# Heavy- and Light-Chain Edits at a Charged Helix-and-Loop Site on a Bacterial Nucleotidyltransferase

## The chemical problem

The site considered here sets acidic and basic side chains close together on helices and a neighboring loop, with small nonpolar and aromatic surfaces between them. A binder has to pair with charges of both signs and still find enough nonpolar surface to rest on. The target is a putative nucleotidyltransferase from Bacteria, and the binder is an antibody Fv made of a heavy and a light chain. The verdicts below come from computed interface predictions, not measured affinities, and the structures are modelled too.

Target sequence: MLKSREQILGLIEQNRDTLKKFGVRRLGLFGSSARGEATSNSDLDFVVDLAEKSFDAYMDLKAYLEDLFGCRVDLVLADTIKPRLRPIIQRETVYASGL

Starting binder: VH: EVQLQESGPSLVKPSQTLSLTCSVTGDSIRSFYLSWIRKFPGNKLEYMGYITYDGDPDYHPSLKSRISITRDTSKNQHYLQLSSVTTEDTATYYCANRGLEYWGEGTLVTVSA VL: DIVLTQSPATLSVTPGDSVSLSCRASQSVSFKLHWYQQKSHESPRLLIKYGDTRVSGIPSRFSGSGSGTDFTLSINSVETEDFGMYFCQQSYPTPTTFGGGTKLEIK

Backbone model:
């Protein structure tokens, strides 16, 4: 199912209490879904500010988001973005509220 | 809404391969993880494994030598094969999404001579 | 493997009673414990996910609590449609496991 940017952000906001349990401080949508260019085959691209950056914490959150949205999620830790890519990602990122 | 339906033979002989199909309707199957679960007589549930949207399976260690989970995204179908079955494999078999929120109706498979 | 121990095995109640069902894990599963209802000849139905989060469409009389190793499913004012089996399930660490179930039956 193809979801709009607003639907994607709305689902995140509805699930913010669980996301806080995973240690999420901020979660932003970027990529084709944020630009309104997604197709039914598009992945969801998120940038996350995560309190614990262990591999297990990352993989648990990625799996949770994939179950929530029913599609592949590319999850990017905010502080691992290469400096030259940072303006590009920041320009198109839309953050969910209430986290 | 996602709907799941298991299909396949209800009777399998020992030493044969149990083969089941899970048909998915509703949301896009390209993005859908699928799990197989079975319920033994006596109400014991066992998680068997899942397959990712990339086609990478992950199996319960006790079944790893006998189980195969595959998919066909063009048909919105997932497949379970369990080889070398014994009467101890008699169970109701369910498919479900990875989060185990959406379940099929289940299909009873009896392994008997 | 994580063993989930559910108690009691059977709980006999009258409609209108309030009940609590226990699930104890052999080691911590943090908040990653989920509750299912299964009635005769039906598939399992997810009620509560991640310890305390009621799934959309599940009546408010169902609630979950607990973390770590001790979890509780509460049903406030049991209705006749609530009778059946209840299972807990942990989703991390692997492999995923289920509890043995509690049968909720009419007294």
């Amino acid at each position: 199912m193809l979801k709009s940017r607003e639907q994607i952000l709305g689902l995140i906001e509805q699930n913010r209490d669980t996301l806080k349990k995973f240690g999420v401080r901020r979660l932003g949508l970027f990529g084709s879904s944020a630009r309104g260019e997604a197709t039914s085959n598009s992945d969801l691209d998120f940038v996350v500010d995560l309190a614990e950056k262990s591999f297990d914490a990352y993989m648990d959150l990625k799996a949770y988001l994939e179950d929530l949205f029913g599609c592949r999620v590319d999850l990017v830790l905010a502080d691992t973005i290469k400096p030259r890519l940072r303006p590009i990602i920041q320009r198109e990122t839309v953050y969910a509220s209430g986290l | 809404e996602v709907q799941l339906q298991e299909s396949g033979p209800s009777l399998v002989k020992p030493s044969q391969t149990l083969s089941l199909t899970c048909s998915v309707t509703g949301d896009s199957i390209r993005s859908f993880y699928l799990s197989w679960i079975r319920k033994f007589p006596g109400n014991k549930l066992e998680y068997m494994g899942y397959i990712t949207y990339d086609g990478d399976p992950d199996y319960h260690p006790s079944l790893k030598s006998r189980i195969s989970i595959t998919r066909d995204t063009s048909k919105n179908q997932h497949y379970l094969q369990l080889s070398s079955v014994t009467t101890e494999d008699t169970a109701t078999y369910y498919c479900a999404n990875r989060g185990l929120e959406y379940w099929g109706e289940g299909t009873l498979v009896t392994v008997s001579a | 493997d994580i063993v989930l121990t559910q108690s009691p095995a059977t709980l006999s109640v009258t409609p209108g009673d309030s009940v609590s069902l226990s699930c104890r894990a052999s080691q911590s599963v943090s908040f990653k414990l989920h509750w299912y209802q299964q009635k005769s000849h039906e598939s399992p139905r997810l009620l509560i996910k991640y310890g305390d989060t009621r799934v959309s469409g599940i009546p408010s009389r169902f609630s979950g609590s607990g973390s770590g190793t001790d979890f509780t499913l509460s049903i406030n004012s049991v209705e006749t449609e609530d009778f059946g089996m209840y299972f807990c399930q942990q989703s991390y660490p692997t492999p995923t496991t289920f509890g043995g179930g509690t049968k909720l039956e009419i007294k």

Residues are numbered sequentially along each chain as shown, not by an antibody numbering scheme.

In the starting model, the heavy chain covered the acidic helix and the loop after it. Y33 hydrogen-bonded to target E66 and lay against it, Y53 rested on target R72, D54 formed a salt bridge with R72, and R98 sat against target A63 and D67. The light chain held the other side. F31 lay on target K21 and F22, K32 paired with target D60, and D52 paired with K21. Y50 covered target T18, F22 and Y64 while its backbone hydrogen-bonded to K21, and Y92 touched D60.

Each step applied its edits to the reference, meaning the best design so far.

## Step 1: heavy Y53M and light T53D

Heavy Y53M, in CDR-H2, was paired with light T53D, in CDR-L2. Together they seemed, by prediction, not to matter for binding, and the reference was kept. Heavy Y53 had rested on target R72, whereas M53 made no lasting contact. Light T53 had only grazed target T18, and D53 hydrogen-bonded to it. A plausible reading is that the polar contact gained offset the aromatic contact lost, though the pair was not separated.

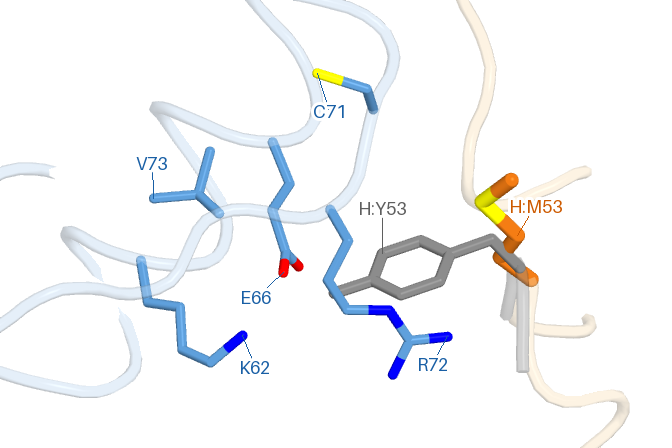
Heavy Y53M near target E66, C71 and R72, with the old side chain in gray, the new one in orange and the target's residues in blue. Only one of the repeated predictions is pictured each time, with dashes for its possible hydrogen bonds; only those that persist from model to model count as bonds in the text.

## Step 2: heavy L34W and light P93S

This variant joined heavy L34W, in CDR-H1, to light P93S, in CDR-L3. Its predicted verdict was stabilizing for binding, and it became the reference. Neither position touched the target steadily before or after the edits, so any effect was indirect. Elsewhere, heavy R98 gained a salt bridge with target D67, while heavy Y33 kept its hydrogen bond to E66 but no longer lay against it. The new pairing of opposite charges may account for the gain, but the contacts do not show which edit brought it about.

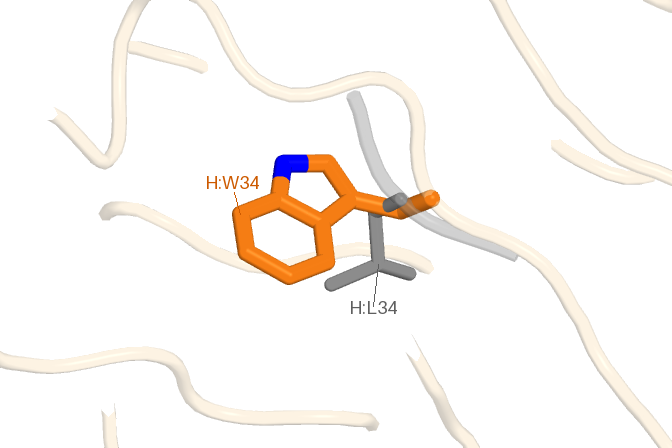
Heavy L34W, with no target residue close enough to be drawn.

## Step 3: heavy S28Y, heavy D54I and light F31K

Three edits were made at once: heavy S28Y in CDR-H1, heavy D54I in CDR-H2 and light F31K in CDR-L1. The predicted call was that they sharply reduce binding, and the reference stood. The model did not place this variant reliably, so only the old contacts can be discussed. Heavy S28 had met target M1 only in passing. Heavy D54 had paired with target R72, and light F31 had covered K21 and F22. Isoleucine cannot supply the negative charge that faced R72, and lysine would bring a positive charge toward K21; either change may have contributed.

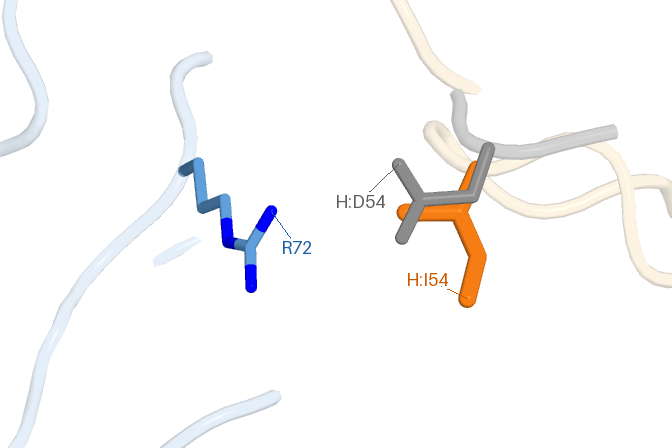
Heavy D54I laid onto the reference's pose, beside target R72.

## Step 4: heavy F32E, heavy G99I and light F31V

Here heavy F32E, in CDR-H1, and heavy G99I, in CDR-H3, accompanied light F31V, in CDR-L1. With all three in place, the binder was predicted to bind the target much worse, and the reference was unchanged. Heavy F32 had rested on target G70, heavy G99 had sat at the edge of D67, and light F31 had covered K21 and F22. No dependable pose emerged to show what replaced them. One likely cost is the smaller, nonaromatic valine where a phenylalanine ring had been, but the three effects cannot be told apart.

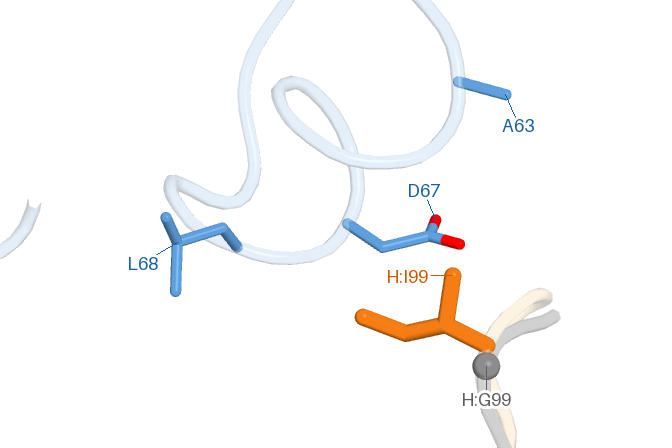
Heavy G99I laid onto the reference's pose, near target A63, D67 and L68.

## Step 5: heavy F32L, heavy D54W and heavy R98L

All three edits fell in the heavy chain: F32L in CDR-H1, D54W in CDR-H2 and R98L in CDR-H3. Set against the reference, the variant's computed binding was far inferior, and it was not carried forward. F32 had rested on target G70 and D54 had paired with R72. R98 had lain on A63, hydrogen-bonded to that residue's backbone, and formed a salt bridge with D67. The variant's own contacts could not be read with confidence. The edits removed two charged side chains that had faced opposite charges, which probably explains much of the loss.

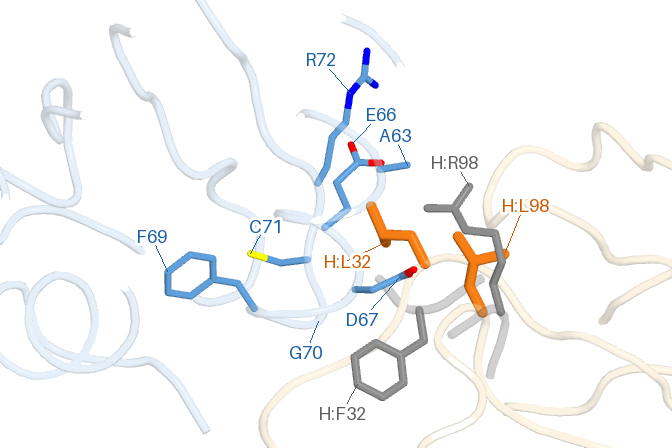
Heavy F32L and R98L laid onto the reference's pose, near target A63, D67 and G70.

## Step 6: heavy Y33A, heavy Y53M and light T53D

Heavy Y33A, in CDR-H1, was added to the pair from step 1, heavy Y53M and light T53D. The outcome was a predicted gain in binding to the target, and all three edits entered the reference. Y33 gave up its hydrogen bond to target E66, and A33 made no steady contact. Y53 had rested on R72 and hydrogen-bonded to it; M53 instead lay across E66, C71 and R72. Light D53 kept the hydrogen bond to T18, and heavy R98 added a salt bridge with E66. Perhaps the smaller alanine left E66 freer to meet arginine's charge. The step 1 pair had made no difference in an earlier background, which hints at a role for Y33A without isolating it.

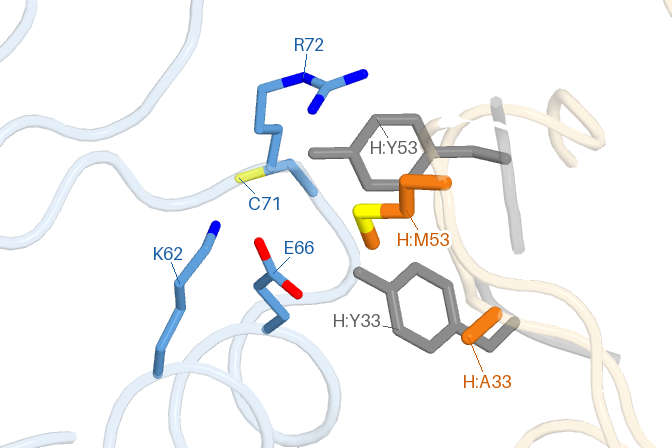
Heavy Y33A and Y53M near target E66, C71 and R72.

## Step 7: heavy G99R and light Y50R

An arginine was placed in each chain, through heavy G99R in CDR-H3 and light Y50R in CDR-L2. The two together seemed, by prediction, to hurt binding badly, and the reference remained. Heavy G99 had only skirted target D67. Light Y50 had covered T18, F22 and Y64, with its backbone hydrogen-bonded to K21. The modelled complex was too uncertain to give new contacts. Arginine lacks tyrosine's aromatic ring and adds positive charge near K21, a likely though unisolated cause.

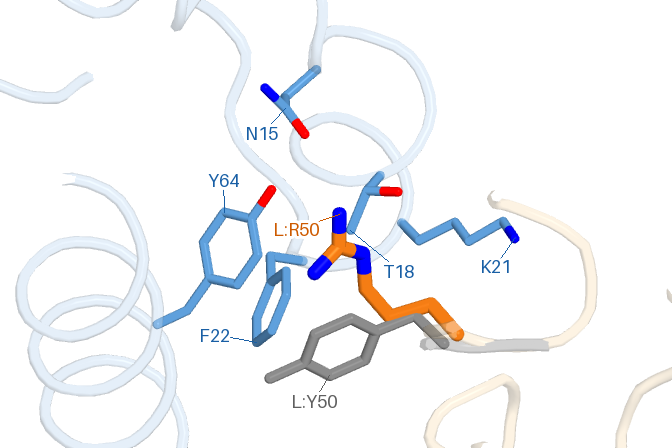
Light Y50R laid onto the reference's pose, near target T18, K21, F22 and Y64.

## Step 8: heavy S31N and light D52E

Heavy S31N, in CDR-H1, was combined with light D52E, in CDR-L2. The predicted verdict for the pair was neutral for binding, so neither was carried forward. Heavy S31 had used its side chain to hydrogen-bond to the backbone of target G70; N31 lost that bond but kept the backbone-to-backbone one with C71. Light E52 preserved the salt bridge with K21, as its matching charge would suggest. Light Y50 lost its backbone hydrogen bond to K21, apparently at little cost here.

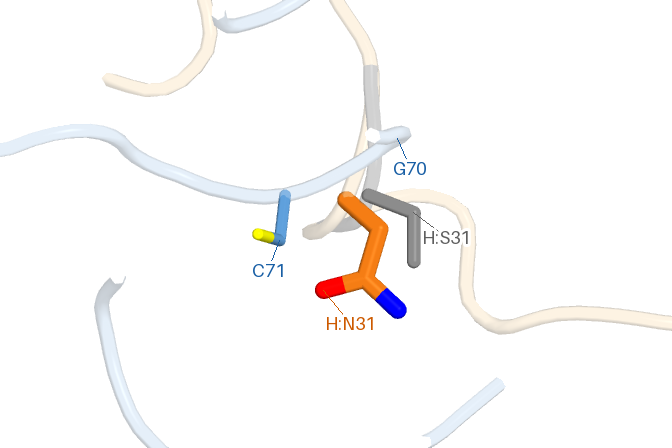
Heavy S31N beside target G70 and C71.

## Step 9: heavy R98G, heavy G99P and light Y50T

Two neighboring CDR-H3 edits, heavy R98G and G99P, were joined by light Y50T in CDR-L2. The predicted call was a large reduction in binding, and the reference was retained. Heavy R98 had rested on target A63 and D67 and formed salt bridges with E66 and D67, while G99 had brushed D67. Light Y50 had covered T18, F22 and Y64 and hydrogen-bonded to K21 through its backbone. The variant had no trustworthy pose. Glycine removes the charge that met two acids, and threonine is far smaller than tyrosine, so both probably mattered.

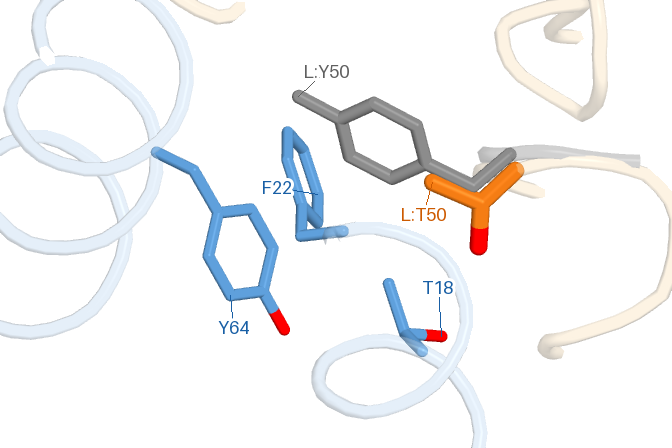
Light Y50T laid onto the reference's pose, near target T18, F22 and Y64.

## Step 10: heavy S31N and heavy F32G

Two adjacent CDR-H1 residues changed together, as heavy S31N and F32G. With them in place, the binder was predicted to bind the target about equally well, and the reference did not move. N31 again lost the side-chain hydrogen bond to the backbone of target G70 and kept the backbone pairing with C71. F32 had rested on G70, and G32 made no steady contact. The nonpolar contact from F32 was apparently dispensable in this pairing.

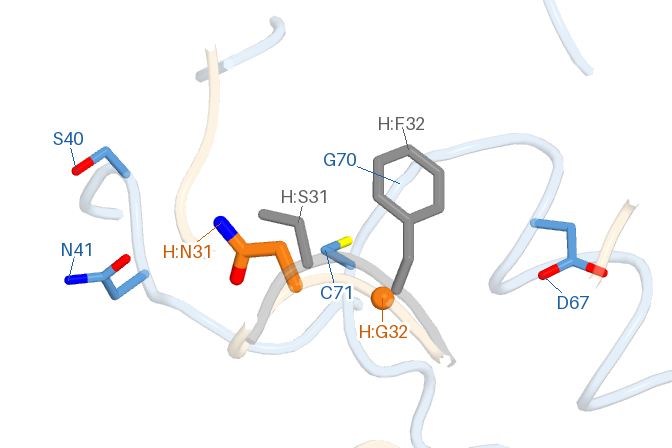
Heavy S31N and F32G near target G70 and C71.

## Step 11: heavy S31N, light F31L and light Y50H

Heavy S31N, in CDR-H1, was tried with two light-chain edits, F31L in CDR-L1 and Y50H in CDR-L2. Against the reference, the computed binding was found far inferior, and none of the three was kept. Light F31 had covered target K21 and F22, and light Y50 had covered T18, F22 and Y64 with a backbone hydrogen bond to K21. Heavy S31 had bonded to G70 and C71. The replacements could not be placed securely. Leucine has no aromatic ring and histidine has a smaller one than tyrosine, so lost aromatic surface is a reasonable inference.

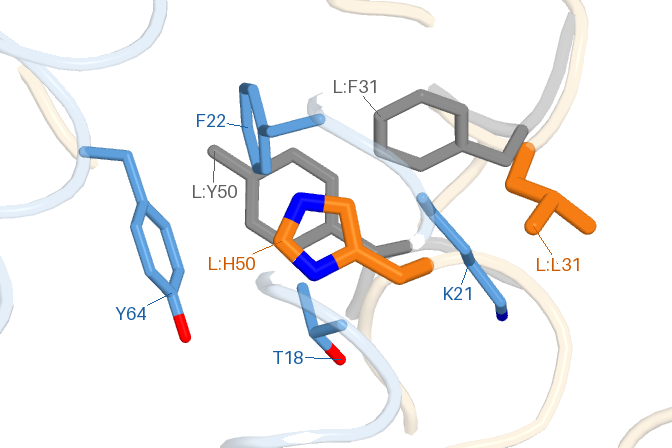
Light F31L and Y50H laid onto the reference's pose, near target T18, K21, F22 and Y64.

## Step 12: heavy F32L and light Y50I

Heavy F32L, in CDR-H1, was paired with light Y50I, in CDR-L2. The outcome was a large predicted loss of binding to the target, and the reference held. Heavy F32 had rested on target G70; light Y50 had covered T18, F22 and Y64 and hydrogen-bonded to K21 through its backbone. No reliable new contacts were available. Isoleucine is nonpolar but has neither ring nor hydroxyl, which suggests that greasiness alone does not replace Y50.

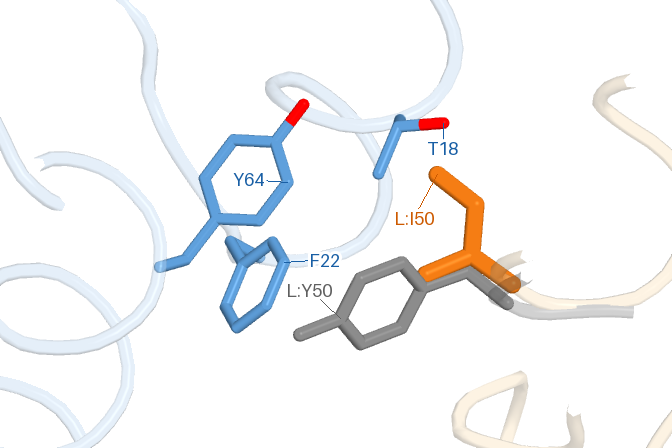
Light Y50I laid onto the reference's pose, near target T18, F22 and Y64.

## Step 13: heavy S31N and heavy E101Q

Heavy S31N, in CDR-H1, was joined by heavy E101Q, in CDR-H3. The pair seemed, by prediction, to help binding, and both edits entered the reference. N31 again kept only the backbone pairing with target C71. Position 101 made no steady contact as glutamate or as glutamine, and heavy R98 no longer lay against D67, though their salt bridge remained. The contacts therefore do not explain the gain. Removing a negative charge from a loop near target acids may have helped, but this remains a guess.

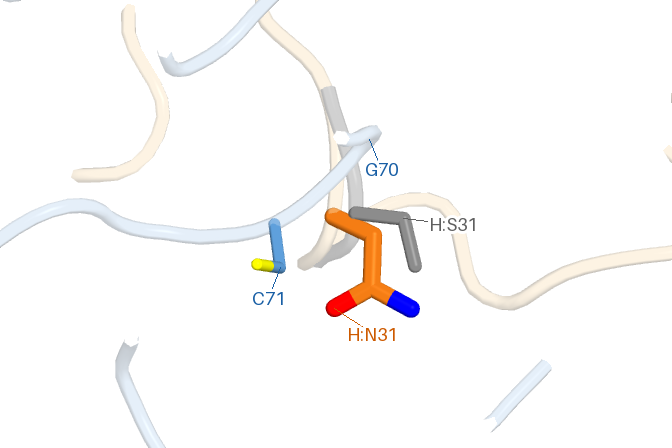
Heavy S31N beside target G70 and C71.

## Step 14: light D52E and light D53H

Neighboring CDR-L2 residues changed together, as light D52E and D53H. The predicted verdict was strongly destabilizing for binding, and the reference was kept. Yet E52 held the salt bridge with target K21, and H53 held the hydrogen bond to T18. The losses lay elsewhere: the backbone hydrogen bonds from heavy G99 to D67 and from light Y50 to K21. Since the latter had also vanished in step 8 without a clear penalty, it is unlikely to be the whole story, and the contacts leave the size of the drop largely unexplained.

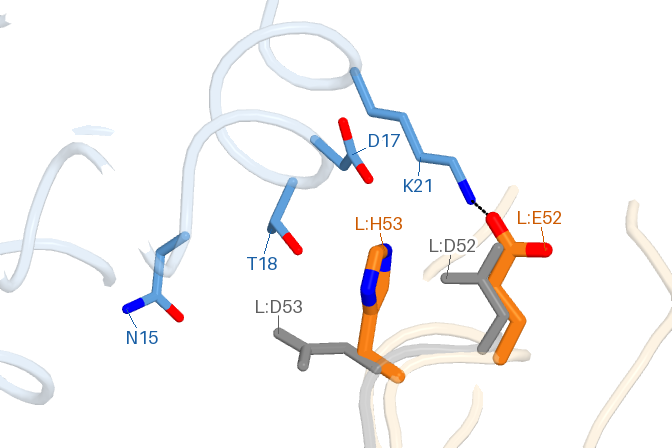
Light D52E and D53H near target T18 and K21.

## Step 15: heavy R98F and heavy G99S

Adjacent CDR-H3 residues were altered, as heavy R98F and G99S. The predicted call was a marked reduction in binding, and neither edit was kept. R98 had bridged target E66 and D67, rested on A63 and hydrogen-bonded to its backbone. F98 lay on M59 and A63 instead, and S99 still hydrogen-bonded to D67. The whole pose shifted: N31 exchanged its C71 backbone pairing for contact with R72, F32 moved from G70 to E66 and C71, and M53 left E66. An uncharged ring cannot answer two acids, which likely contributed.

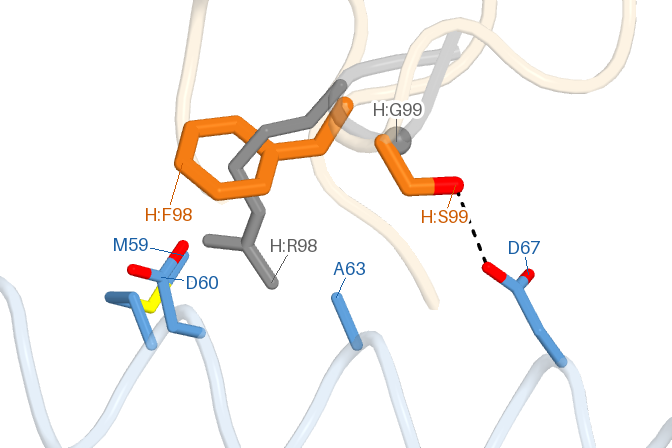
Heavy R98F and G99S, with the old binder laid onto the new pose, near target M59, A63 and D67.

## Step 16: light F31L and light Y50K

Light F31L, in CDR-L1, was combined with light Y50K, in CDR-L2. With both in place, the binder was predicted to bind the target far worse, and the reference stood. F31 had covered target K21 and F22, and Y50 had covered T18, F22 and Y64 with its backbone bonded to K21. The variant's pose was not dependable. The pair removed two aromatic rings and brought a positive charge near K21, a probable but unseparated cause.

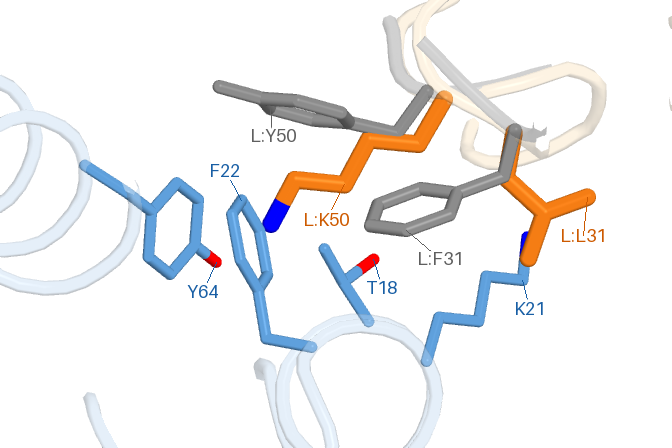
Light F31L and Y50K laid onto the reference's pose, near target T18, K21, F22 and Y64.

## The final design

The best design overall was the reference set at step 13. It carried heavy S31N, Y33A, L34W, Y53M and E101Q with light T53D and P93S, and was predicted to bind far better than the starting binder.

Final binder: VH: EVQLQESGPSLVKPSQTLSLTCSVTGDSIRNFAWSWIRKFPGNKLEYMGYITMDGDPDYHPSLKSRISITRDTSKNQHYLQLSSVTTEDTATYYCANRGLQYWGEGTLVTVSA VL: DIVLTQSPATLSVTPGDSVSLSCRASQSVSFKLHWYQQKSHESPRLLIKYGDDRVSGIPSRFSGSGSGTDFTLSINSVETEDFGMYFCQQSYSTPTTFGGGTKLEIK

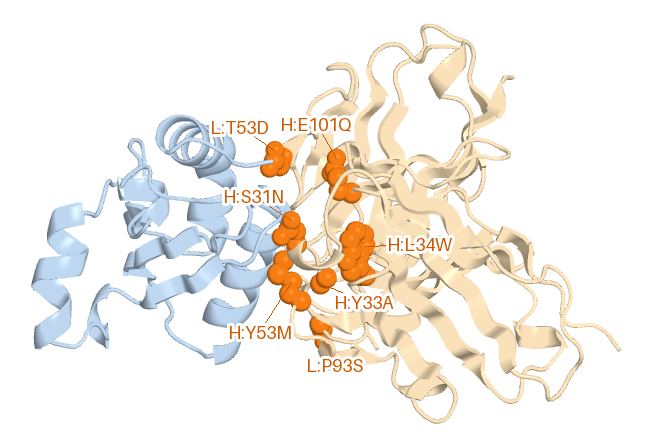
The whole final complex, with the target in pale blue, the binder in pale orange and the side chains that differ from the start as orange spheres.

## What this target wants from a binder

The predictions favor a heavy chain that answers the site's charges. At position 98, arginine faced target E66 and D67, and leucine, glycine and phenylalanine all came with large predicted losses. At position 54, aspartate faced R72, and isoleucine and tryptophan fared no better. Glycine was favored at 99, where isoleucine, arginine, proline and serine all appeared in much weaker variants. Every one of these edits had companions, so the individual costs remain uncertain.

On the light chain, the predictions favor aromatic side chains at 31 and 50. Lysine, valine and leucine at 31, and arginine, threonine, histidine, isoleucine and lysine at 50, all accompanied large losses, again never alone. An acid at 52 suits K21, and glutamate kept that contact, though its two trials ended differently. Aspartate at 53 is favored over histidine, with the same caution about paired edits. K32 pairs with D60 but was never varied.

Other heavy-chain positions looked more forgiving. F32 gave way to glycine without a clear penalty, although leucine and glutamate appeared only in failing combinations. Alanine at 33 and methionine at 53 belonged to a favorable set, and asparagine at 31 was tolerated in several settings. The gains that came with L34W, P93S and E101Q had no direct contact behind them, so they are better treated as leads than as rules. Above all, the predictions advise against removing the charges that face E66, D67 and R72, or adding positive charge beside K21.